Substitutions in a nanobody modelled against an archaeal DUF6782 domain-containing protein

Target, a DUF6782 domain-containing protein from Archaea: MNSKERLKLSWKITNHINKKFCKNRLIIDKILFFNSIRKSKGCGVVHGFYDSNSKMIGIKNDISLIEQIETLCHELTHAYQHQIEKNNKLVHNKVGNKIFSKFMKSTEDILKISLSR

Starting binder, a 122-residue nanobody numbered sequentially along the chain: QVQLQESGGGLVQAGGSLRLSCAASGTDYPFFRMGWYRQAPGKEREFVATITFLGGTKYADSVKGRFTISRDNAKNTVYLQMNSLKPEDTAVYYCAVSDWPGYPGPSDMDYWGQGTQVTVSS

Structure prediction before any mutation:
Amino acid sequence: MNSKERLKLSWKITNHINKKFCKNRLIIDKILFFNSIRKSKGCGVVHGFYDSNSKMIGIKNDISLIEQIETLCHELTHAYQHQIEKNNKLVHNKVGNKIFSKFMKSTEDILKISLSR
Amino acid sequence: QVQLQESGGGLVQAGGSLRLSCAASGTDYPFFRMGWYRQAPGKEREFVATITFLGGTKYADSVKGRFTISRDNAKNTVYLQMNSLKPEDTAVYYCAVSDWPGYPGPSDMDYWGQGTQVTVSS
């Protein structure tokens, strides 16, 4: 999968999650792929980030596509916590883990449809 | 709380097969990453295999081609199929899980099982 196809898939997943779980209220300004993520974010995740100020998602480029999609779902969970739950602290707790699991299950369904071609 | 229950260990002759299972309970959601680690007597615990929610797998070089990790998200259960077993595979095998994405290092696992003994005789 080339970089254009990957970005298109990333937005397909983001838009689907936004519609299904966020009533289209989620704002993601950019999805970018980086060769390195300069520092650990406060949560210790080094595969990606969600920046609450710019509403940008960054994903590490040199990991597998599956890991990139899982990272996207993780960062969308942080976006949900920030924009929908109105929580300034992006925390790993039971509520966040449930949201992440729902995003992952919904994304799995998208991947099965896409891969069945 | 979260509890991990390993099963499927035992004694097997070299060249044989075993299938380990680990069921996670005490949570109402599947874990992001599930994996297996092992510790032989007098050695440090070592990584064996890990699998993510969407099926991303990683294996230690020493088990590639012989071991297969899989998971059932509906049962919150991870499996390790061990084929072509060797005496050097003898160890206590530990199930471990992580709630949240991170690097796949052994220090990143949040919960650990109590282990199941695997013994491979010559």
């Amino acid at each position: 999968m080339n970089s254009k196809e990957r970005l298109k898939l990333s937005w397909k997943i983001t838009n689907h999650i936004n519609k299904k779980f966020c009533k289209n209220r989620l704002i993601i300004d950019k999805i970018l792929f980086f060769n390195s993520i300069r520092k650990s974010k406060g949560c210790g995740v080094v595969h990606g980030f969600y920046d609450s100020n710019s509403k940008m998602i960054g994903i590490k480029n040199d990991i597998s596509l599956i890991e990139q999609i899982e990272t996207l779902c993780h960062e969308l969970t942080h976006a949900y916590q920030h924009q929908i739950e109105k929580n300034n602290k992006l925390v790993h707790n039971k509520v966040g883990n449930k949201i992440f699991s729902k995003f992952m299950k919904s994304t799995e369904d998208i991947l099965k449809i896409s891969l069945s071609r | 709380q979260v509890q991990l229950q390993e099963s499927g260990g035992g004694l097997v002759q070299a060249g044989g097969s075993l299938r380990l299972s680990c069921a996670a309970s005490g949570t109402d959601y599947p874990f992001f990453r599930m994996g297996w680690y092992r510790q032989a007597p007098g050695k440090e615990r070592e990584f064996v295999a890990t699998i993510t929610f969407l099926g991303g797998t990683k294996y230690a070089d020493s088990v590639k081609g012989r071991f297969t990790i899989s998971r059932d998200n509906a049962k919150n259960t991870v499996y390790l199929q061990m084929n072509s077993l060797k005496p050097e595979d003898t160890a206590v095998y530990y199930c471990a899980v992580s709630d949240w994405p991170g690097y796949p290092g052994p220090s990143d696992m949040d919960y650990w099982g109590q282990g199941t003994q695997v013994t491979v005789s010559s």

The site was largely helical. The binder's Phe32 (CDR1) and Thr52, Phe53 and Leu54 (CDR2) gathered around the target's Glu70 and Met104. The binder's Asp28 and Tyr29 (CDR1) lay against the target's Asn97 and Lys98, while Trp100 of CDR3 packed among the target's His74, Thr77, His92, Asn97 and Phe100. Nothing was assayed, so all structures and binding effects here are computed predictions. Each design was compared with the baseline, the best sequence up to that point.

1. L54F, in CDR2, was predicted to weaken binding. The leucine had packed against the target's Ile69, Glu70, Met104 and Glu108, its backbone hydrogen-bonding to Glu70. Phenylalanine gave no reliable pose, so a poor fit of the rigid ring was only an inference.

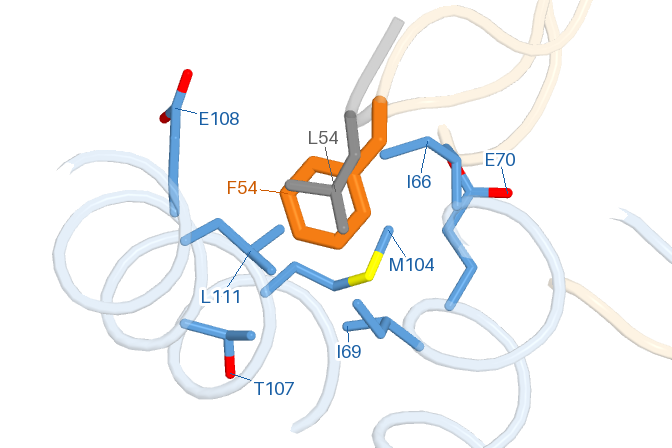
L54F near the target's Ile69, Glu70 and Met104, with the old side chain gray, the new one orange and target residues blue. Dashes in these pictures mark polar contacts in a single prediction; the description keeps to bonds found in a majority of the models.

2. F53V, next door, brought a large predicted loss. The ring had rested on the target's Met104 and Lys105, and with valine the complex could not be modelled confidently. Valine was probably too short to cover those long side chains.

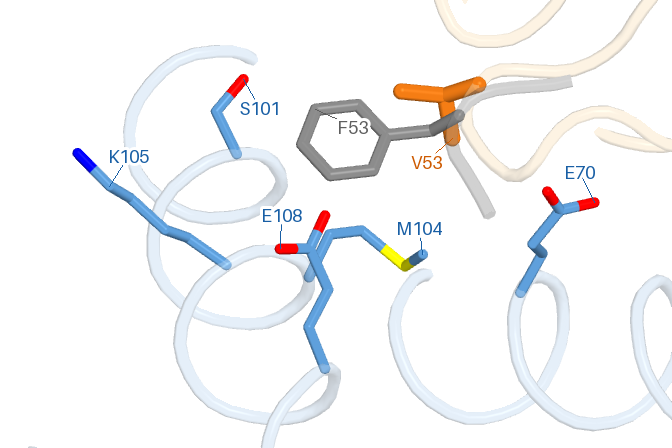
F53V with the target's Met104 and Lys105.

3. L54I was computed to be strongly unfavorable. No trustworthy pose emerged to replace leucine's packing around the target's Glu70 and Met104. Isoleucine is equally large but branches nearer the backbone, suggesting that shape mattered beyond hydrophobicity.

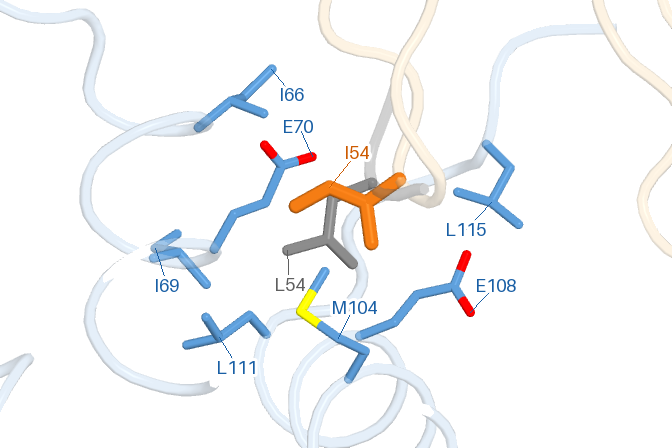
L54I beside the target's Ile69, Glu70 and Met104.

4. Y29T, in CDR1, left predicted binding about the same. Tyrosine had hydrogen-bonded to the target's Asn97 and packed on Asn97, Lys98 and Ser101; threonine only grazed Ser101. The binder's Asp28 also lost its salt bridge to the target's Lys98. New packing of Phe53 on the target's Glu108 may have compensated, but the starting sequence remained the baseline.

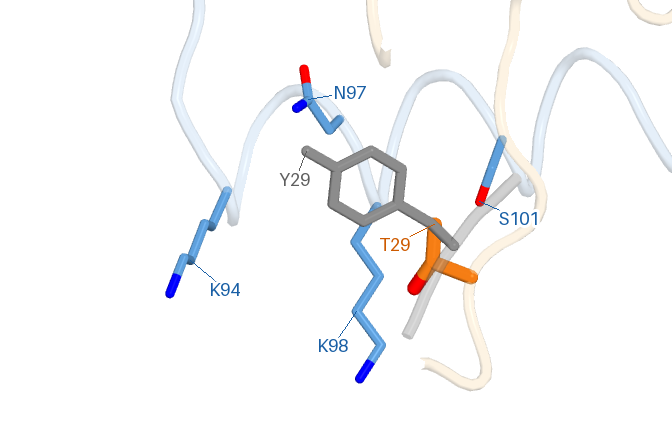
Y29T with the target's Asn97, Lys98 and Ser101.

5. F53N was expected to reduce affinity sharply. As with valine, no dependable pose was found. Both a small polar and a small nonpolar residue had now fared badly, implying that the target's Met104 and Lys105 called for the ring's broad surface.

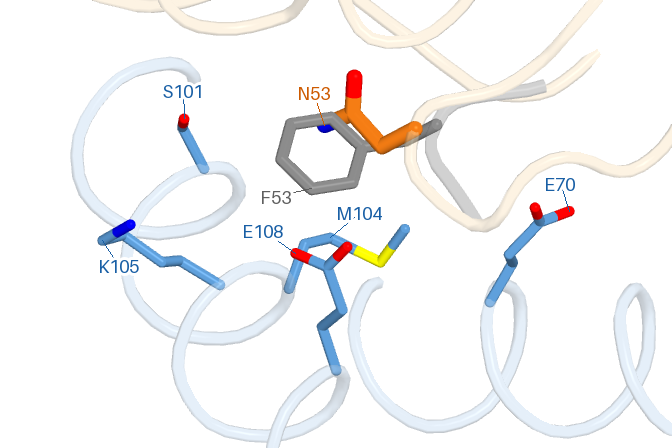
F53N near the target's Met104 and Lys105.

6. Y103G, in CDR3, was computed to be neutral. Tyrosine had only brushed the target's His47, so there was apparently little to lose. Glycine made no lasting contact, while the binder's Trp100 gained a hydrogen bond to the target's Asn97.

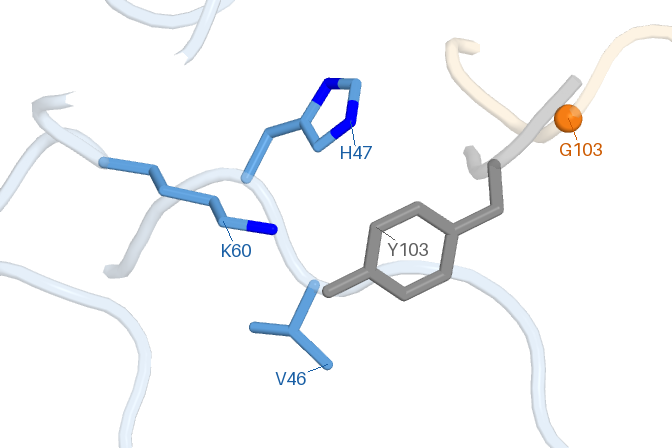
Y103G with the target's Val46 and His47.

7. D99M, also in CDR3, had no appreciable predicted effect. Aspartate had scarcely reached the target's Asn97; methionine packed against it, and the binder's Trp100 hydrogen-bonded to it. A nonpolar chain against a polar amide may have offered little.

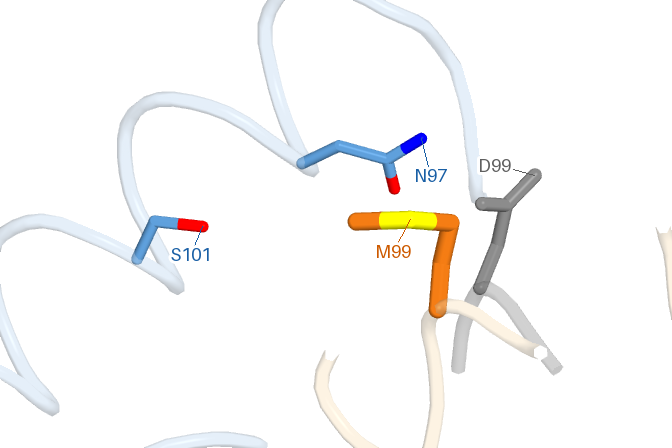
D99M beside the target's Asn97 and Ser101.

8. G102R, in CDR3, was predicted to strengthen binding and became the baseline. Neither glycine nor arginine touched the target consistently, so the contacts did not explain the gain. Replacing a flexible glycine might have restrained the loop, but that was conjecture.

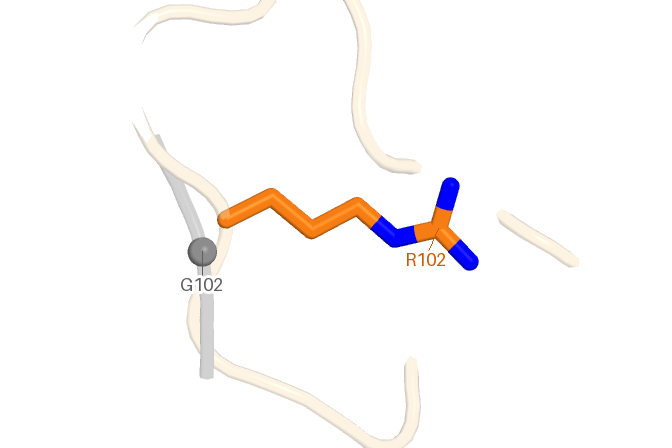
G102R, with no target residue near enough to be drawn.

9. L54F, now on the Arg102 baseline, gave a predicted loss. The backbone hydrogen bond to the target's Glu70 survived, as did packing on Glu70, Met104, Glu108 and Leu111, but the ring traded Ile69 for Thr107. The binder's Pro30 gained a backbone hydrogen bond to the target's Ser101. Comparable contacts evidently did not guarantee a comparable fit.

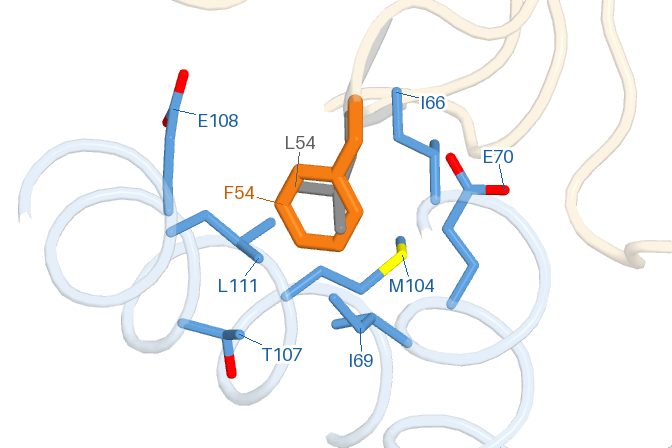
L54F among the target's Ile69, Glu70, Thr107 and Leu111.

10. For F32R, in CDR1, the predicted effect was strongly negative. Phenylalanine had packed on the target's Glu70 and Met104, whereas arginine made only a glancing contact with His47. The binder's Trp100 also stopped packing on the target's Asn97. Despite the nearby acid, this position seemed to need nonpolar bulk more than positive charge.

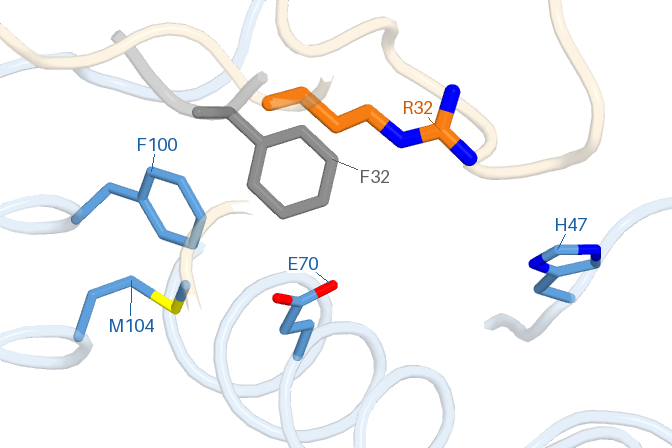
F32R with the target's His47, Glu70 and Met104.

11. G56L, in CDR2, left expected affinity essentially unchanged and was not retained. Glycine had skimmed the target's Ile66; leucine packed on Glu67. The pose shifted, with the binder's Trp100 gaining packing on the target's Thr77 and Gly96. Accommodating the bulk may have offset the added contact.

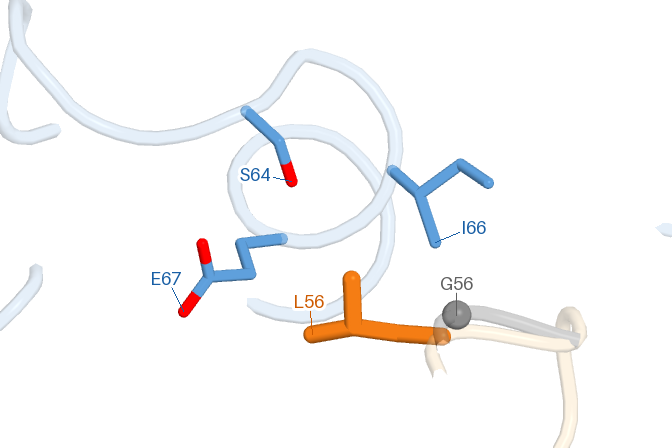
G56L near the target's Ile66 and Glu67.

12. G56A was expected to enhance affinity and joined Arg102 in the baseline. Alanine turned glycine's marginal contact into packing on the target's Ile66 and Glu67. The binder's Trp100 gained a hydrogen bond to the target's His74 and Pro104 packed on the target's Gly48, although Leu54 left the target's Ile69. A methyl group seemed to fill the gap without the displacement seen with leucine.

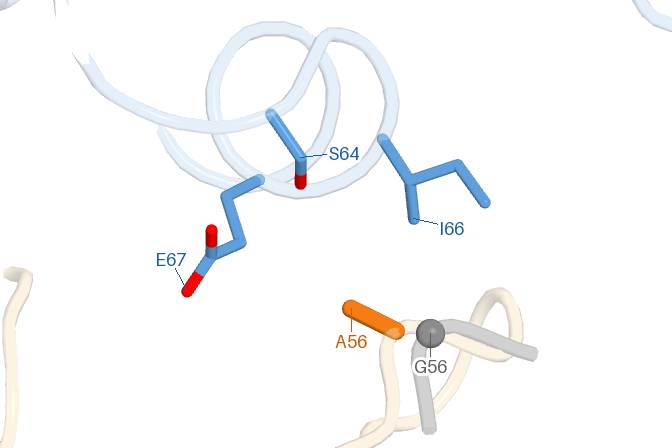
G56A beside the target's Ile66 and Glu67.

13. D99G was computed to be unfavorable. In this baseline the aspartate packed on and hydrogen-bonded to the target's Asn97, which glycine could not sustain. Backbone hydrogen bonds from the binder's Phe53 to the target's Glu70 and from Trp100 to the target's His92 also disappeared. Given the earlier tolerance of methionine, having a side chain here may have mattered more than its charge.

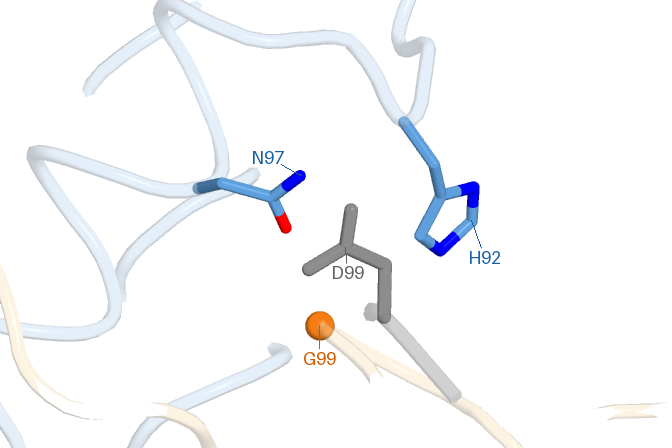
D99G with the target's His92 and Asn97.

14. L54F, on the baseline carrying Ala56 and Arg102, was predicted to weaken binding greatly. The ring kept leucine's contacts and added the target's Ile69, Met104 and Thr107. However, the binder's Phe53 and Trp100 lost their backbone hydrogen bonds, and Pro106 left the target's Val45. Although Tyr29 and Pro101 of the binder gained packing, the larger residue appeared to disturb the wider fit.

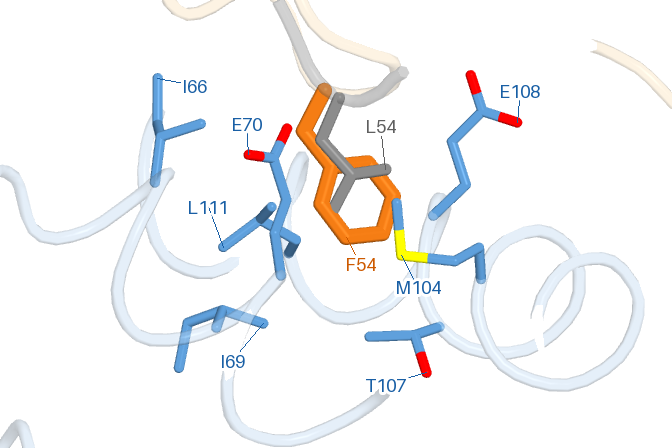
L54F among the target's Ile69, Met104, Thr107 and Leu111.

15. The predicted effect of K58Y, in CDR2, was negative. Lysine, initially salt-bridged to the target's Glu67, now only grazed it, and tyrosine formed a hydrogen bond there. But the binder's Trp100 exchanged its hydrogen bonds to the target's His74 and His92 for one to Asn97, and Tyr103 left the target's Cys43. Those changes, or the loss of positive charge near an acid, may have outweighed the gains.

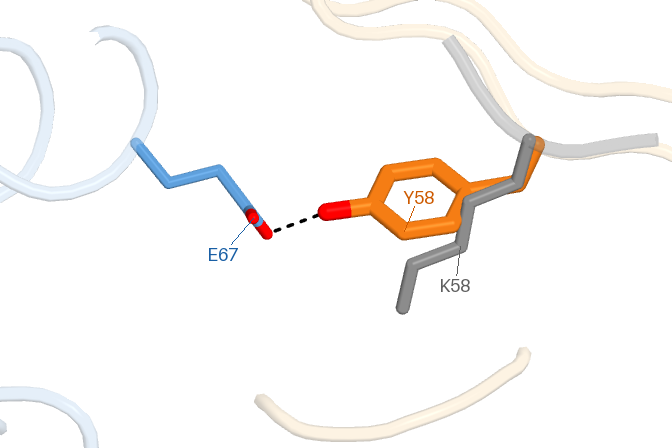
K58Y with the target's Glu67.

16. Y29S produced a predicted loss. Serine preserved none of tyrosine's contacts with the target's Asn97 and Lys98. The binder also lost the Asp28 salt bridge and the hydrogen bonds from Phe53 to the target's Glu70 and Trp100 to the target's His74. New contacts with the target's Glu108 apparently fell short. Since threonine had been tolerated earlier, tyrosine's value may have depended on the baseline.

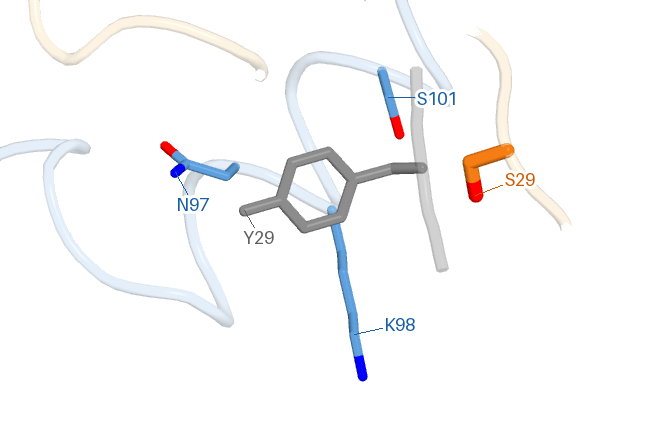
Y29S near the target's Asn97 and Lys98.

17. G105A, in CDR3, was expected to reduce affinity. Glycine had lightly touched the target's Val45 and His47; alanine made no stable contact. The binder's neighboring Pro104 lost its packing and backbone-to-backbone hydrogen bond with the target's His47, and Trp100 its bond to the target's His92, despite gains at Pro30 and Pro101. Between two prolines, glycine plausibly allowed a turn that alanine resisted.

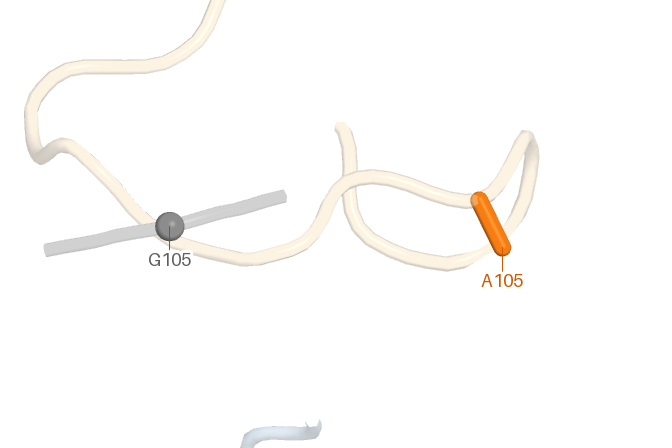
G105A, with the old binder overlaid on the new pose and no target residue within drawing range.

18. Y29H was predicted to weaken binding. Histidine only brushed the target's Asn97 and Ser101, giving up tyrosine's hydrogen bond and packing. As with serine, the binder's Phe53 and Trp100 lost hydrogen bonds to the target's Glu70 and His74, respectively. The smaller ring seemed to lack the reach that served this baseline.

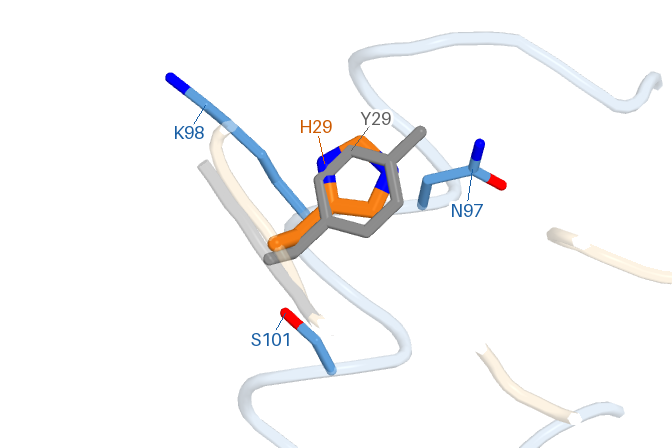
Y29H with the target's Asn97, Lys98 and Ser101.

The best design overall was the twelfth, carrying G56A and G102R. Its predicted gain over the start was large, and its interface was modelled with moderate confidence.

Final binder: QVQLQESGGGLVQAGGSLRLSCAASGTDYPFFRMGWYRQAPGKEREFVATITFLGATKYADSVKGRFTISRDNAKNTVYLQMNSLKPEDTAVYYCAVSDWPRYPGPSDMDYWGQGTQVTVSS

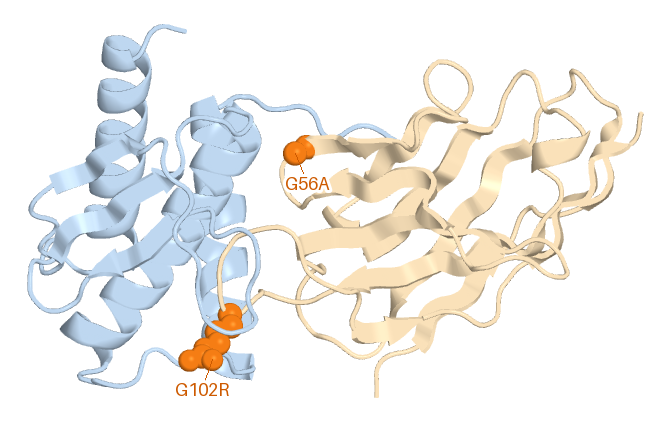
The final complex, with the target pale blue, the binder pale orange and the substituted side chains as orange spheres.

Against this target, the predictions favored aromatic residues at binder positions 32 and 53 and leucine at 54, surrounding the target's Glu70 and Met104. They favored a small side chain at 56, against the target's Ile66 and Glu67, and lysine over tyrosine at 58. Facing the target's Asn97, tyrosine at 29 and a side chain at 99 were worth keeping. In CDR3, arginine at 102 was favored for reasons the contacts left open, as was glycine at 105. The binder's Trp100 and Pro104 contacted the target extensively around its His74 but were never varied. The changes to avoid were shrinking residue 53, placing phenylalanine or isoleucine at 54 or arginine at 32, and adding local contacts at the expense of hydrogen bonds elsewhere.